Design review of a minibinder against a DUF3846 domain-containing protein

The target is a DUF3846 domain-containing protein from Lentisphaerota.

Target sequence: MRAIFINAVGRTVEEVQIENKLEAFYEKIGCEMIEVLRIGGNHLAIVDEEGKLRNWEAGFRFPKSEGIAGNALIVCGKRNGDFTDAKAPVELFQLCTTFLDLKKNPLPPPAFGVAFISDMSPEGIEKARAEALRDLEQHR

Starting binder sequence: DLAERRRRAIERSLARDPEGRRILRVLERSPPARALWERKVRAFARDARGRILAFVAYRASGPPRIDTLIPDVSEDGSVEVRVRRRR

Co-folded model of the target and the binder:
């Protein structure tokens, strides 16, 4: 599978050939759990789901987007939810990727919210869920 | 302190579950999250009885995750927590 590898540690953006398997993604990115971000044009970024919970010293960002800790694989999605070849030229991502020194400028800490339910009615449960989400948004 | 003992028991119970350990890592990496958690858990732990629900929401890279905690306060005042992640 053709992918675009954003190597934040090495500060490179390269076209790569990778197997469409979780183990290959874990090894290439350097993580134990991945998250998939939609980045437009039917392109997806496969990233470290727990990037802010680990001690990455390097990251990257795209224009108008938040920074991401660690490395990424850029691919396309199929309608069935599977991955397929990245279609974009590697030069597009070489131009739009900004590398980050997270040692000098750390990313914001993980956002968090919590609510304990005192009213077990459907309305009380929904209020508690909304409280937890509101904490998350206010927290940063 | 009863609230403090119950808070510690909740956190020990979270540590037995993979999703619970992720919540604890979020708290470790975010002092504001730790402070919020301690305040709300201590308030809950003071007066809670029986089986209750709680929501924990956090963001570690992308969309927010919401886990459901099910604290169960026994008649002797001990607390055990199960974690149920919505999928």
């Amino acid at each position: 599978m053709r992918a675009i590898f954003i190597n934040a540690v090495g500060r490179t953006v390269e076209e790569v050939q990778i197997e469409n398997k979780l183990e290959a993604f874990y090894e290439k990115i350097g993580c134990e759990m991945i998250e998939v971000l939609r980045i437009g044009g039917n392109h997806l970024a496969i990233v470290d789901e727990e990037g802010k919970l680990r001690n990455w010293e390097a990251g990257f960002r795209f224009p108008k987007s938040e920074g991401i800790a660690g490395n990424a694989l850029i691919v396309c999605g199929k309608r069935n939810g599977d991955f397929t070849d990245a279609k974009a030229p590697v030069e597009l991502f070489q131009l739009c990727t900004t590398f980050l020194d997270l040692k000098k400028n750390p990313l914001p800490p993980p956002a968090f919210g919590v609510a304990f339910i005192s009213d077990m009615s459907p309305e009380g449960i929904e209020k508690a869920r909304a409280e937890a989400l509101r904490d998350l948004e206010q927290h940063r | 302190d009863l609230a403090e003992r119950r808070r510690r028991a909740i956190e020990r119970s979270l540590a037995r579950d993979p999703e619970g350990r992720r919540i604890l890592r979020v708290l470790e990496r975010s002092p504001p999250a730790r402070a919020l958690w301690e305040r709300k858990v201590r308030a809950f732990a003071r007066d809670a009885r029986g089986r209750i629900l709680a929501f924990v929401a956090y963001r570690a890279s992308g969309p927010p995750r919401i886990d459901t905690l099910i604290p169960d306060v026994s008649e002797d005042g001990s607390v055990e927590v199960r974690v149920r992640r919505r999928r």

All structures and outcomes are computed rather than measured, with each effect drawn from comparing predicted interfaces.

The first design makes the replacement L53Q in a binder loop, where leucine rests against target I117 and M120 and shares a backbone hydrogen bond with I117. The variant is predicted to bind about as well as the start, which remains the running best. Glutamine keeps the same contacts, so they apparently do not require leucine.

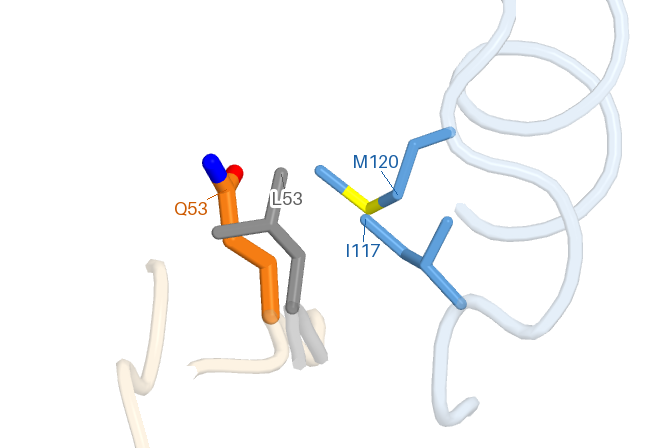
L53Q beside target I117 and M120, with the old side chain gray, the new one orange and target residues blue. Each close-up shows one of several predicted models, with close polar atoms joined by dashes; some don't hold up in repeat predictions, and the text doesn't count them.

The next design pairs A33V in binder helix 3 with A54V in strand 1, where the alanines touch target F112 and F116 respectively. The prediction is a regression from the running best. Both valines keep those partners, but binder R29 and S30 lose hydrogen bonds to target N55 and P110. The added bulk may disturb the fit, though neither replacement is isolated.

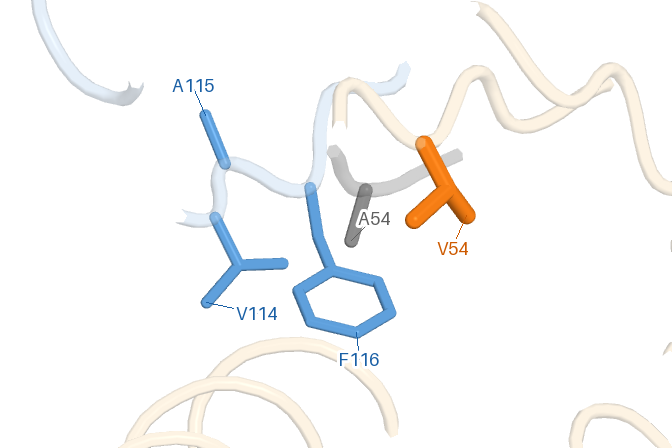
A54V with target V114, A115 and F116.

R59Y and P63Y come together. Binder R59 pairs its backbone with target A111, while P63, in the following loop, grazes target E35. The binder is expected to bind as before. Y59 retains the pairing and reaches target L136 and R140, and Y63 lies against E35 and L37, hydrogen bonding to E35 through its backbone. These added contacts bring no clear benefit.

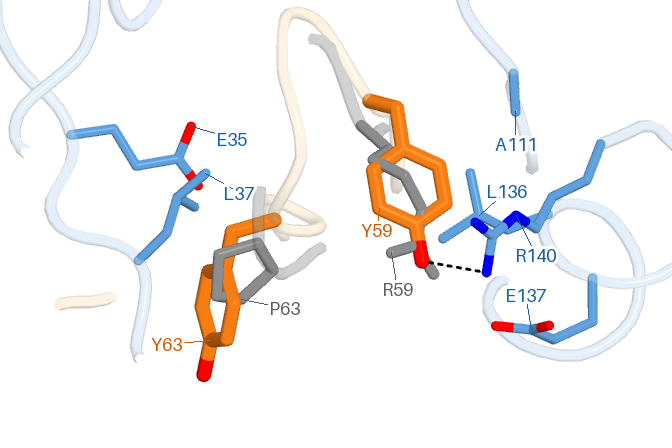
R59Y and P63Y with target E35, L37, A111, L136 and R140.

L27Y changes a helix 2 leucine that touches target F112. Alongside it, F55I changes a strand 1 residue that pairs with target A115 and nestles among I117, I125, A128 and R129. This variant is predicted to bind far worse. No reliable bound arrangement emerges, so contacts cannot show which replacement is responsible.

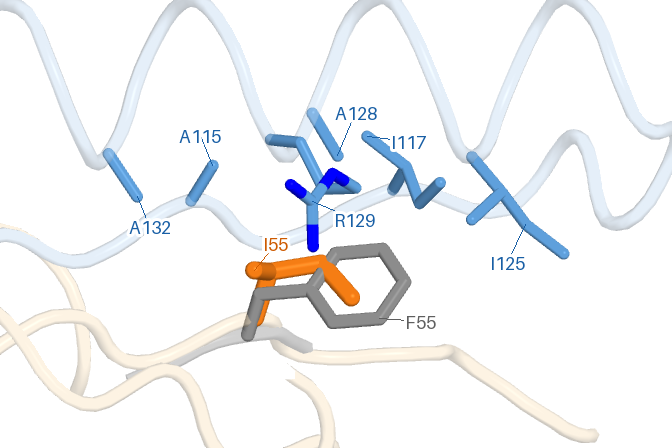
F55I with target I117, I125, A128 and R129.

A54D puts aspartate where the strand 1 alanine meets target F116. The computed result is a large regression from the running best, and the binder cannot be placed with confidence. A likely cause is the cost of burying a negative charge beside a nonpolar ring.

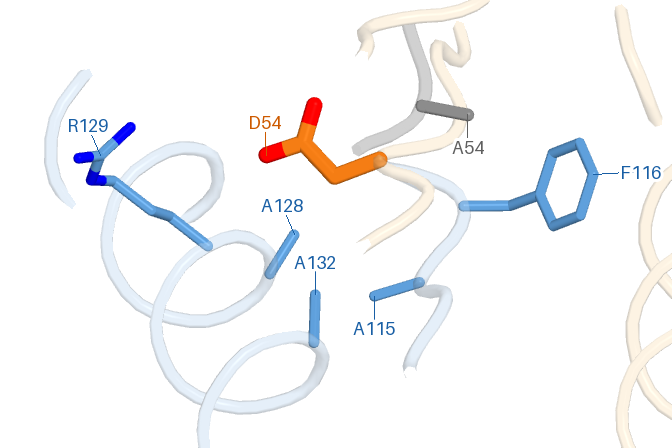
A54D laid onto the earlier design's pose, near target A115 and F116.

R29M replaces a helix 2 arginine that touches target L53, R54 and P110, with hydrogen bonds to N55 and the backbone of L53 and R54. The binder is modelled to bind as before. Methionine gives up the hydrogen bonds but still meets target L53 and P110, suggesting that those bonds add little overall.

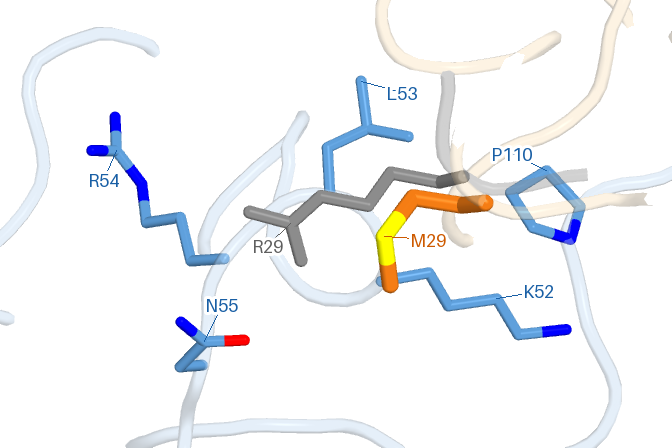
R29M with target L53, R54, N55 and P110.

R25G removes a helix 2 side chain that forms a salt bridge with target E50. Predicted binding for this variant is about the same. Glycine only brushes target L53, and nearby contacts rearrange. The bridge may be dispensable because binder R22 also pairs with target E50.

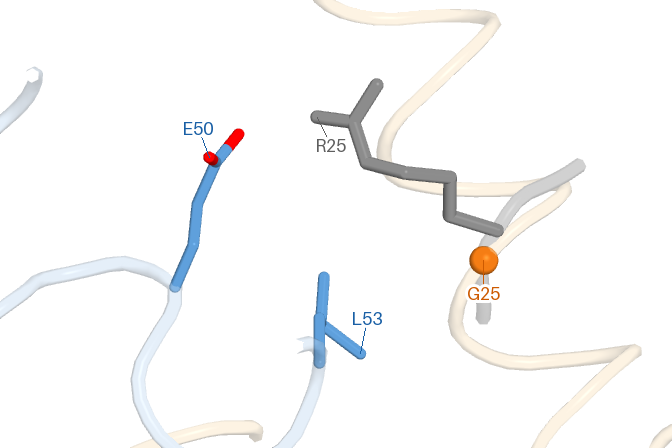
R25G with target E50 and L53.

F44M alters a helix 3 contact with target F116, while R86K changes a strand 3 arginine close to the similarly charged target R129. The prediction shows no real change from the running best. Methionine still covers F116, probably an adequate nonpolar substitute for the ring, and lysine makes no lasting target contact.

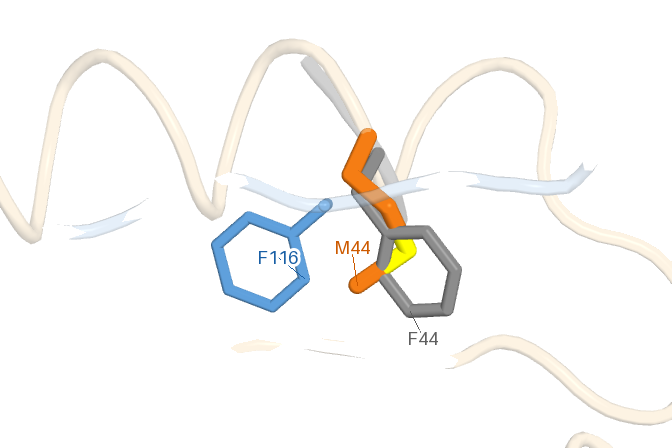
F44M beside target F116.

R29S returns to the binder arginine that reaches target L53, R54, N55 and P110. The binder is again expected to bind as before. Serine touches only P110, which, together with the methionine result, suggests that this position needs neither length nor charge.

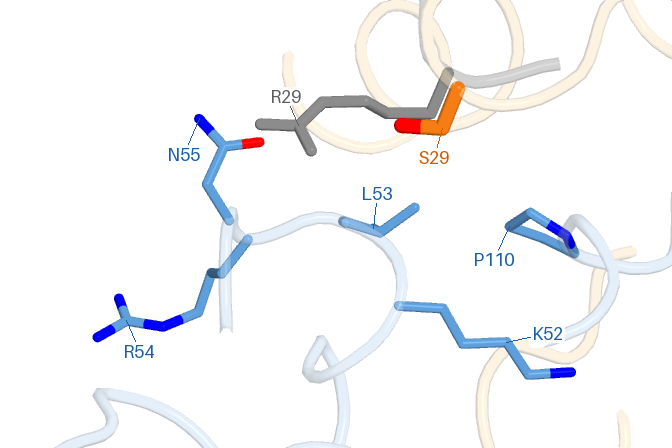
R29S with target L53, R54, N55 and P110.

F55I now appears alone, replacing the ring among target I117, I125, A128 and R129. The variant is predicted to bind about as well as the running best. Isoleucine loses I125 but keeps the others and the backbone bond to target A115. The earlier large loss therefore points to L27Y, alone or in combination, perhaps because tyrosine crowds target F112.

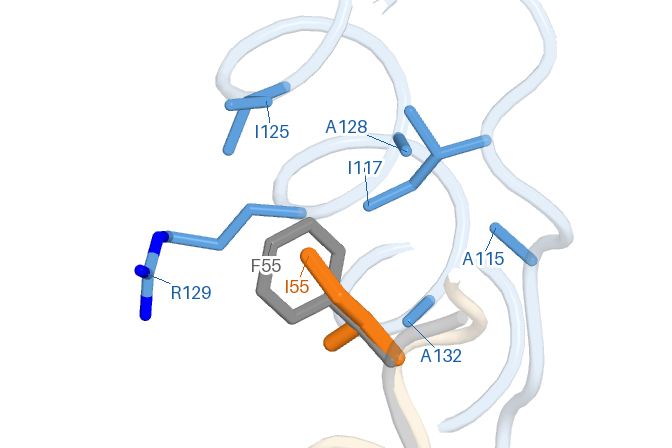
F55I with target A115, I117, I125, A128 and R129.

K40L and F44E both alter helix 3. Binder K40 forms salt bridges with target E131 and D135, hydrogen bonds to the V114 backbone and touches V114 and F116; binder F44 also touches F116. The computed result is a regression. Both new side chains still reach F116, but the lysine's polar bonds vanish, as does the pairing of binder F55 with target A115. Lost salt bridges and a carboxylate beside F116 are both plausible causes.

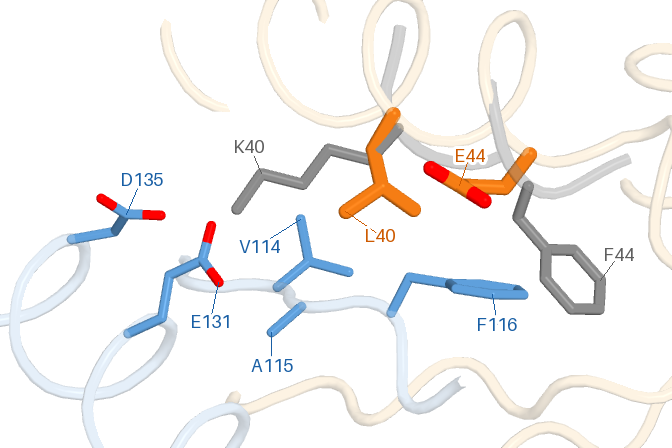
K40L and F44E with target V114, F116, E131 and D135.

I66L changes the branching of a strand 2 side chain that touches target L133. The binder is now predicted to bind more readily, and this design becomes the running best. Leucine has no persistent target contact in this model, so the contacts do not explain the gain. I66L is carried forward.

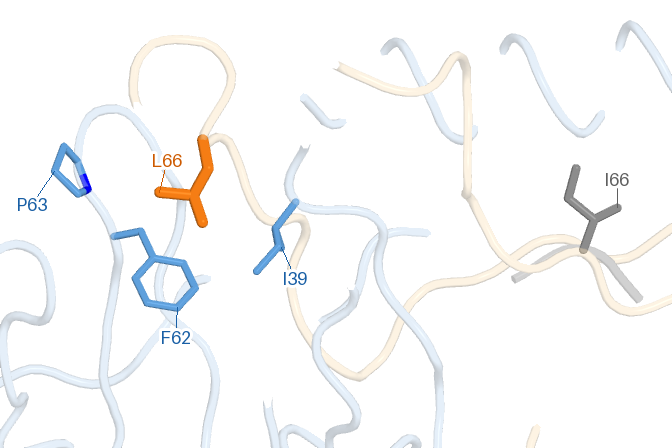
I66L with target I39, F62 and P63, the old binder laid onto the new pose.

Y58V replaces a strand 1 tyrosine lying against target F112, and G62Y replaces a loop glycine that skims target L37. This variant is predicted to bind worse than the running best. Y62 reaches target L37, E66 and I68, but V58 loses F112, and binder R22 loses its bridge to target E50. Either the missing aromatic contact or the bulkier loop could be responsible.

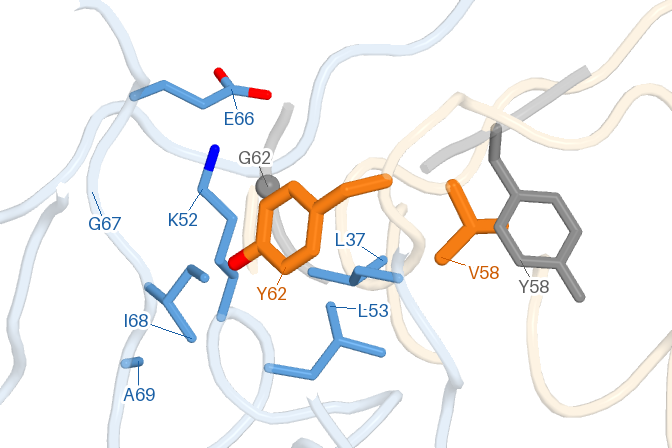
G62Y and Y58V with target L37, E66 and I68, the old binder laid onto the new pose.

A60Q and P64F enlarge two binder loop residues. A60 shares a backbone bond with target K52 and touches target L53, while P64 has no stable partner. The prediction is a step back from the running best. Q60 hydrogen bonds to target E35, D48 and A69, and F64 meets L133 and L136. However, the binder shifts, and its L53 pairs with target A115 instead of I117. This slip in strand register may outweigh the new contacts.

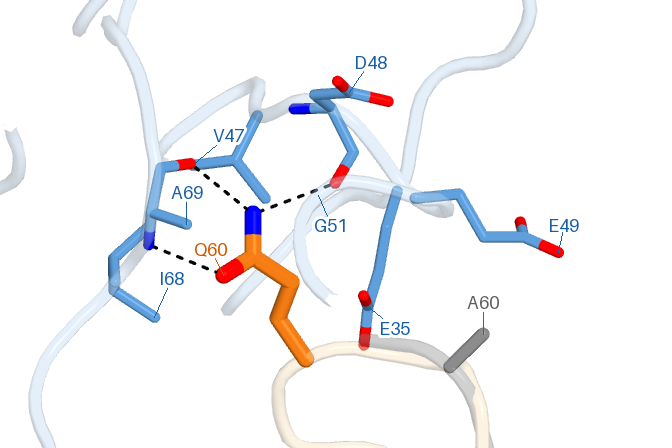
A60Q with target E35, D48, G51, I68 and A69, the old binder laid onto the new pose.

L53Q returns with P63R. Binder L53 touches target I117 and M120, and binder P63 has no consistent contact. The binder is expected to bind more readily, and both replacements join the running best. Q53 keeps the leucine's contacts, while R63 lies along target E35 and L37 and bonds to E35 through its backbone. Since L53Q was neutral earlier, a positive residue near acidic E35 may be what helps, but P63R is never tested alone.

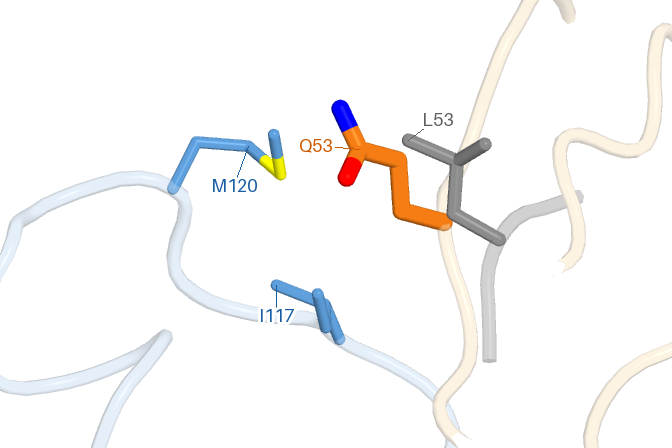
L53Q with target I117 and M120.

R25A removes a binder arginine that bridges to target E50 and touches target L53, while R65E reverses a strand 2 charge paired with target E49. The variant is predicted to bind worse. A25 keeps only the L53 contact, and E65 sits near target E35 and E49. As R25G was tolerated, repulsion among these acids is the likelier explanation, though it is not isolated.

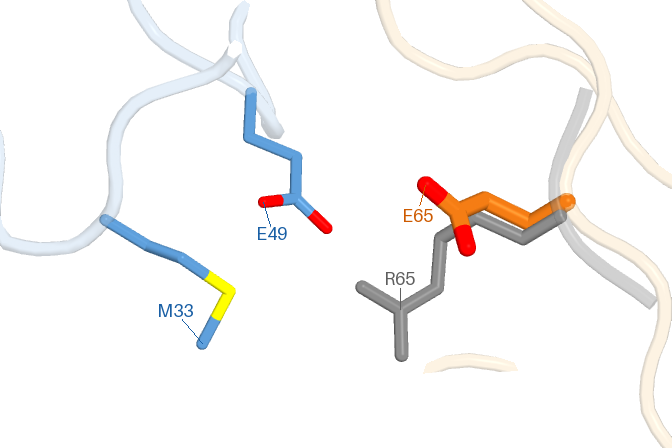
R65E with target M33 and E49.

F55D replaces the binder ring among target I117, I125, A128 and R129. It comes with A60S, at an alanine that touches target L53 and pairs with the G51 and K52 backbone. The computed outcome is a regression. D55 keeps its bond to target A115 but rests only against R129, and S60 loses target L53. Both give up nonpolar contact, so either may contribute.

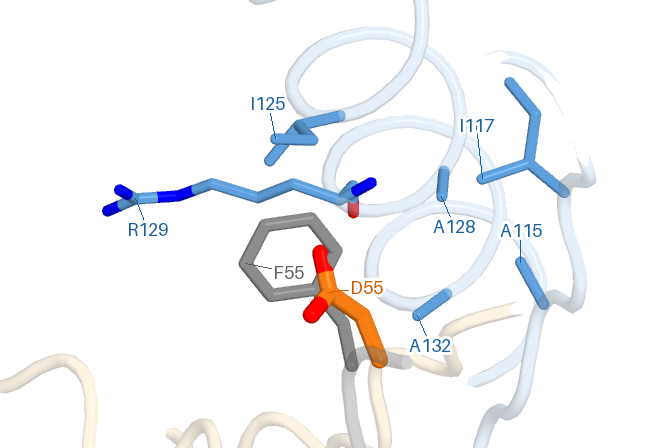
F55D with target A115, I117, I125, A128 and R129.

A60S alone adds a hydroxyl to the binder alanine beside target G51, K52 and L53. The binder is predicted to bind less readily. Serine hydrogen bonds to the backbone of target E49 and K52 but leaves L53, and binder R29, S30 and S61 lose hydrogen bonds. This spot seems to suit a small nonpolar side chain, and A60S could account for the preceding loss without F55D.

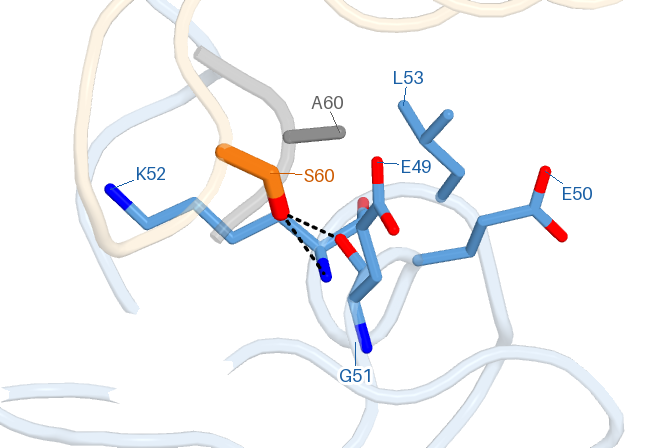
A60S with target E49, G51, K52 and L53.

The best design overall carries L53Q, P63R and I66L. Its interface is confidently modelled, and it is predicted to bind far better than the start.

Final binder sequence: DLAERRRRAIERSLARDPEGRRILRVLERSPPARALWERKVRAFARDARGRIQAFVAYRASGRPRLDTLIPDVSEDGSVEVRVRRRR

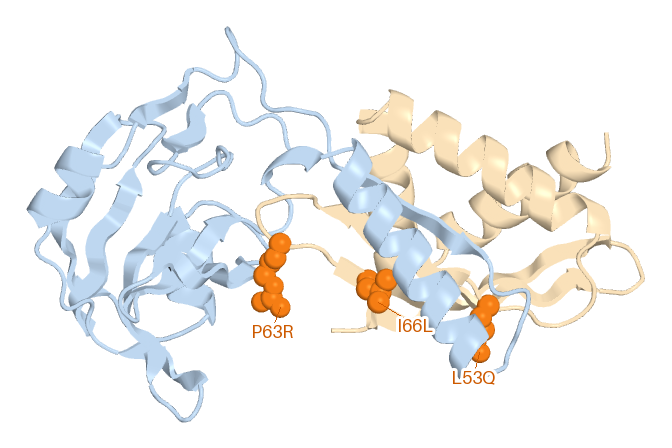
The final complex, with the target pale blue, the binder pale orange and the L53Q, P63R and I66L side chains as orange spheres.

The predictions favor a binder whose residues 53 to 59 pair backbone to backbone with target A111 to I117, with nonpolar side chains covering target F112, V114 and F116. Binder V26, L27, W37, V41, A54, V56 and Y58 supply much of that cover. Alanine is favored at binder positions 54 and 60, while 44 accepts phenylalanine or methionine and 55 accepts phenylalanine or isoleucine. Around this core, the favored design sets binder K40 against target E131 and D135, R63 beside target E35 and R65 against target E49. Leucine is preferred at binder position 66 for unclear reasons, and positions 25, 29 and 53 are tolerant.

The predictions most directly disfavor aspartate at binder position 54 and serine at 60. Evidence from paired replacements also argues, less firmly, against tyrosine at 27, acids at 44, 55 or 65, added bulk at 33, 54, 60, 62 or 64, and the loss of K40 or Y58.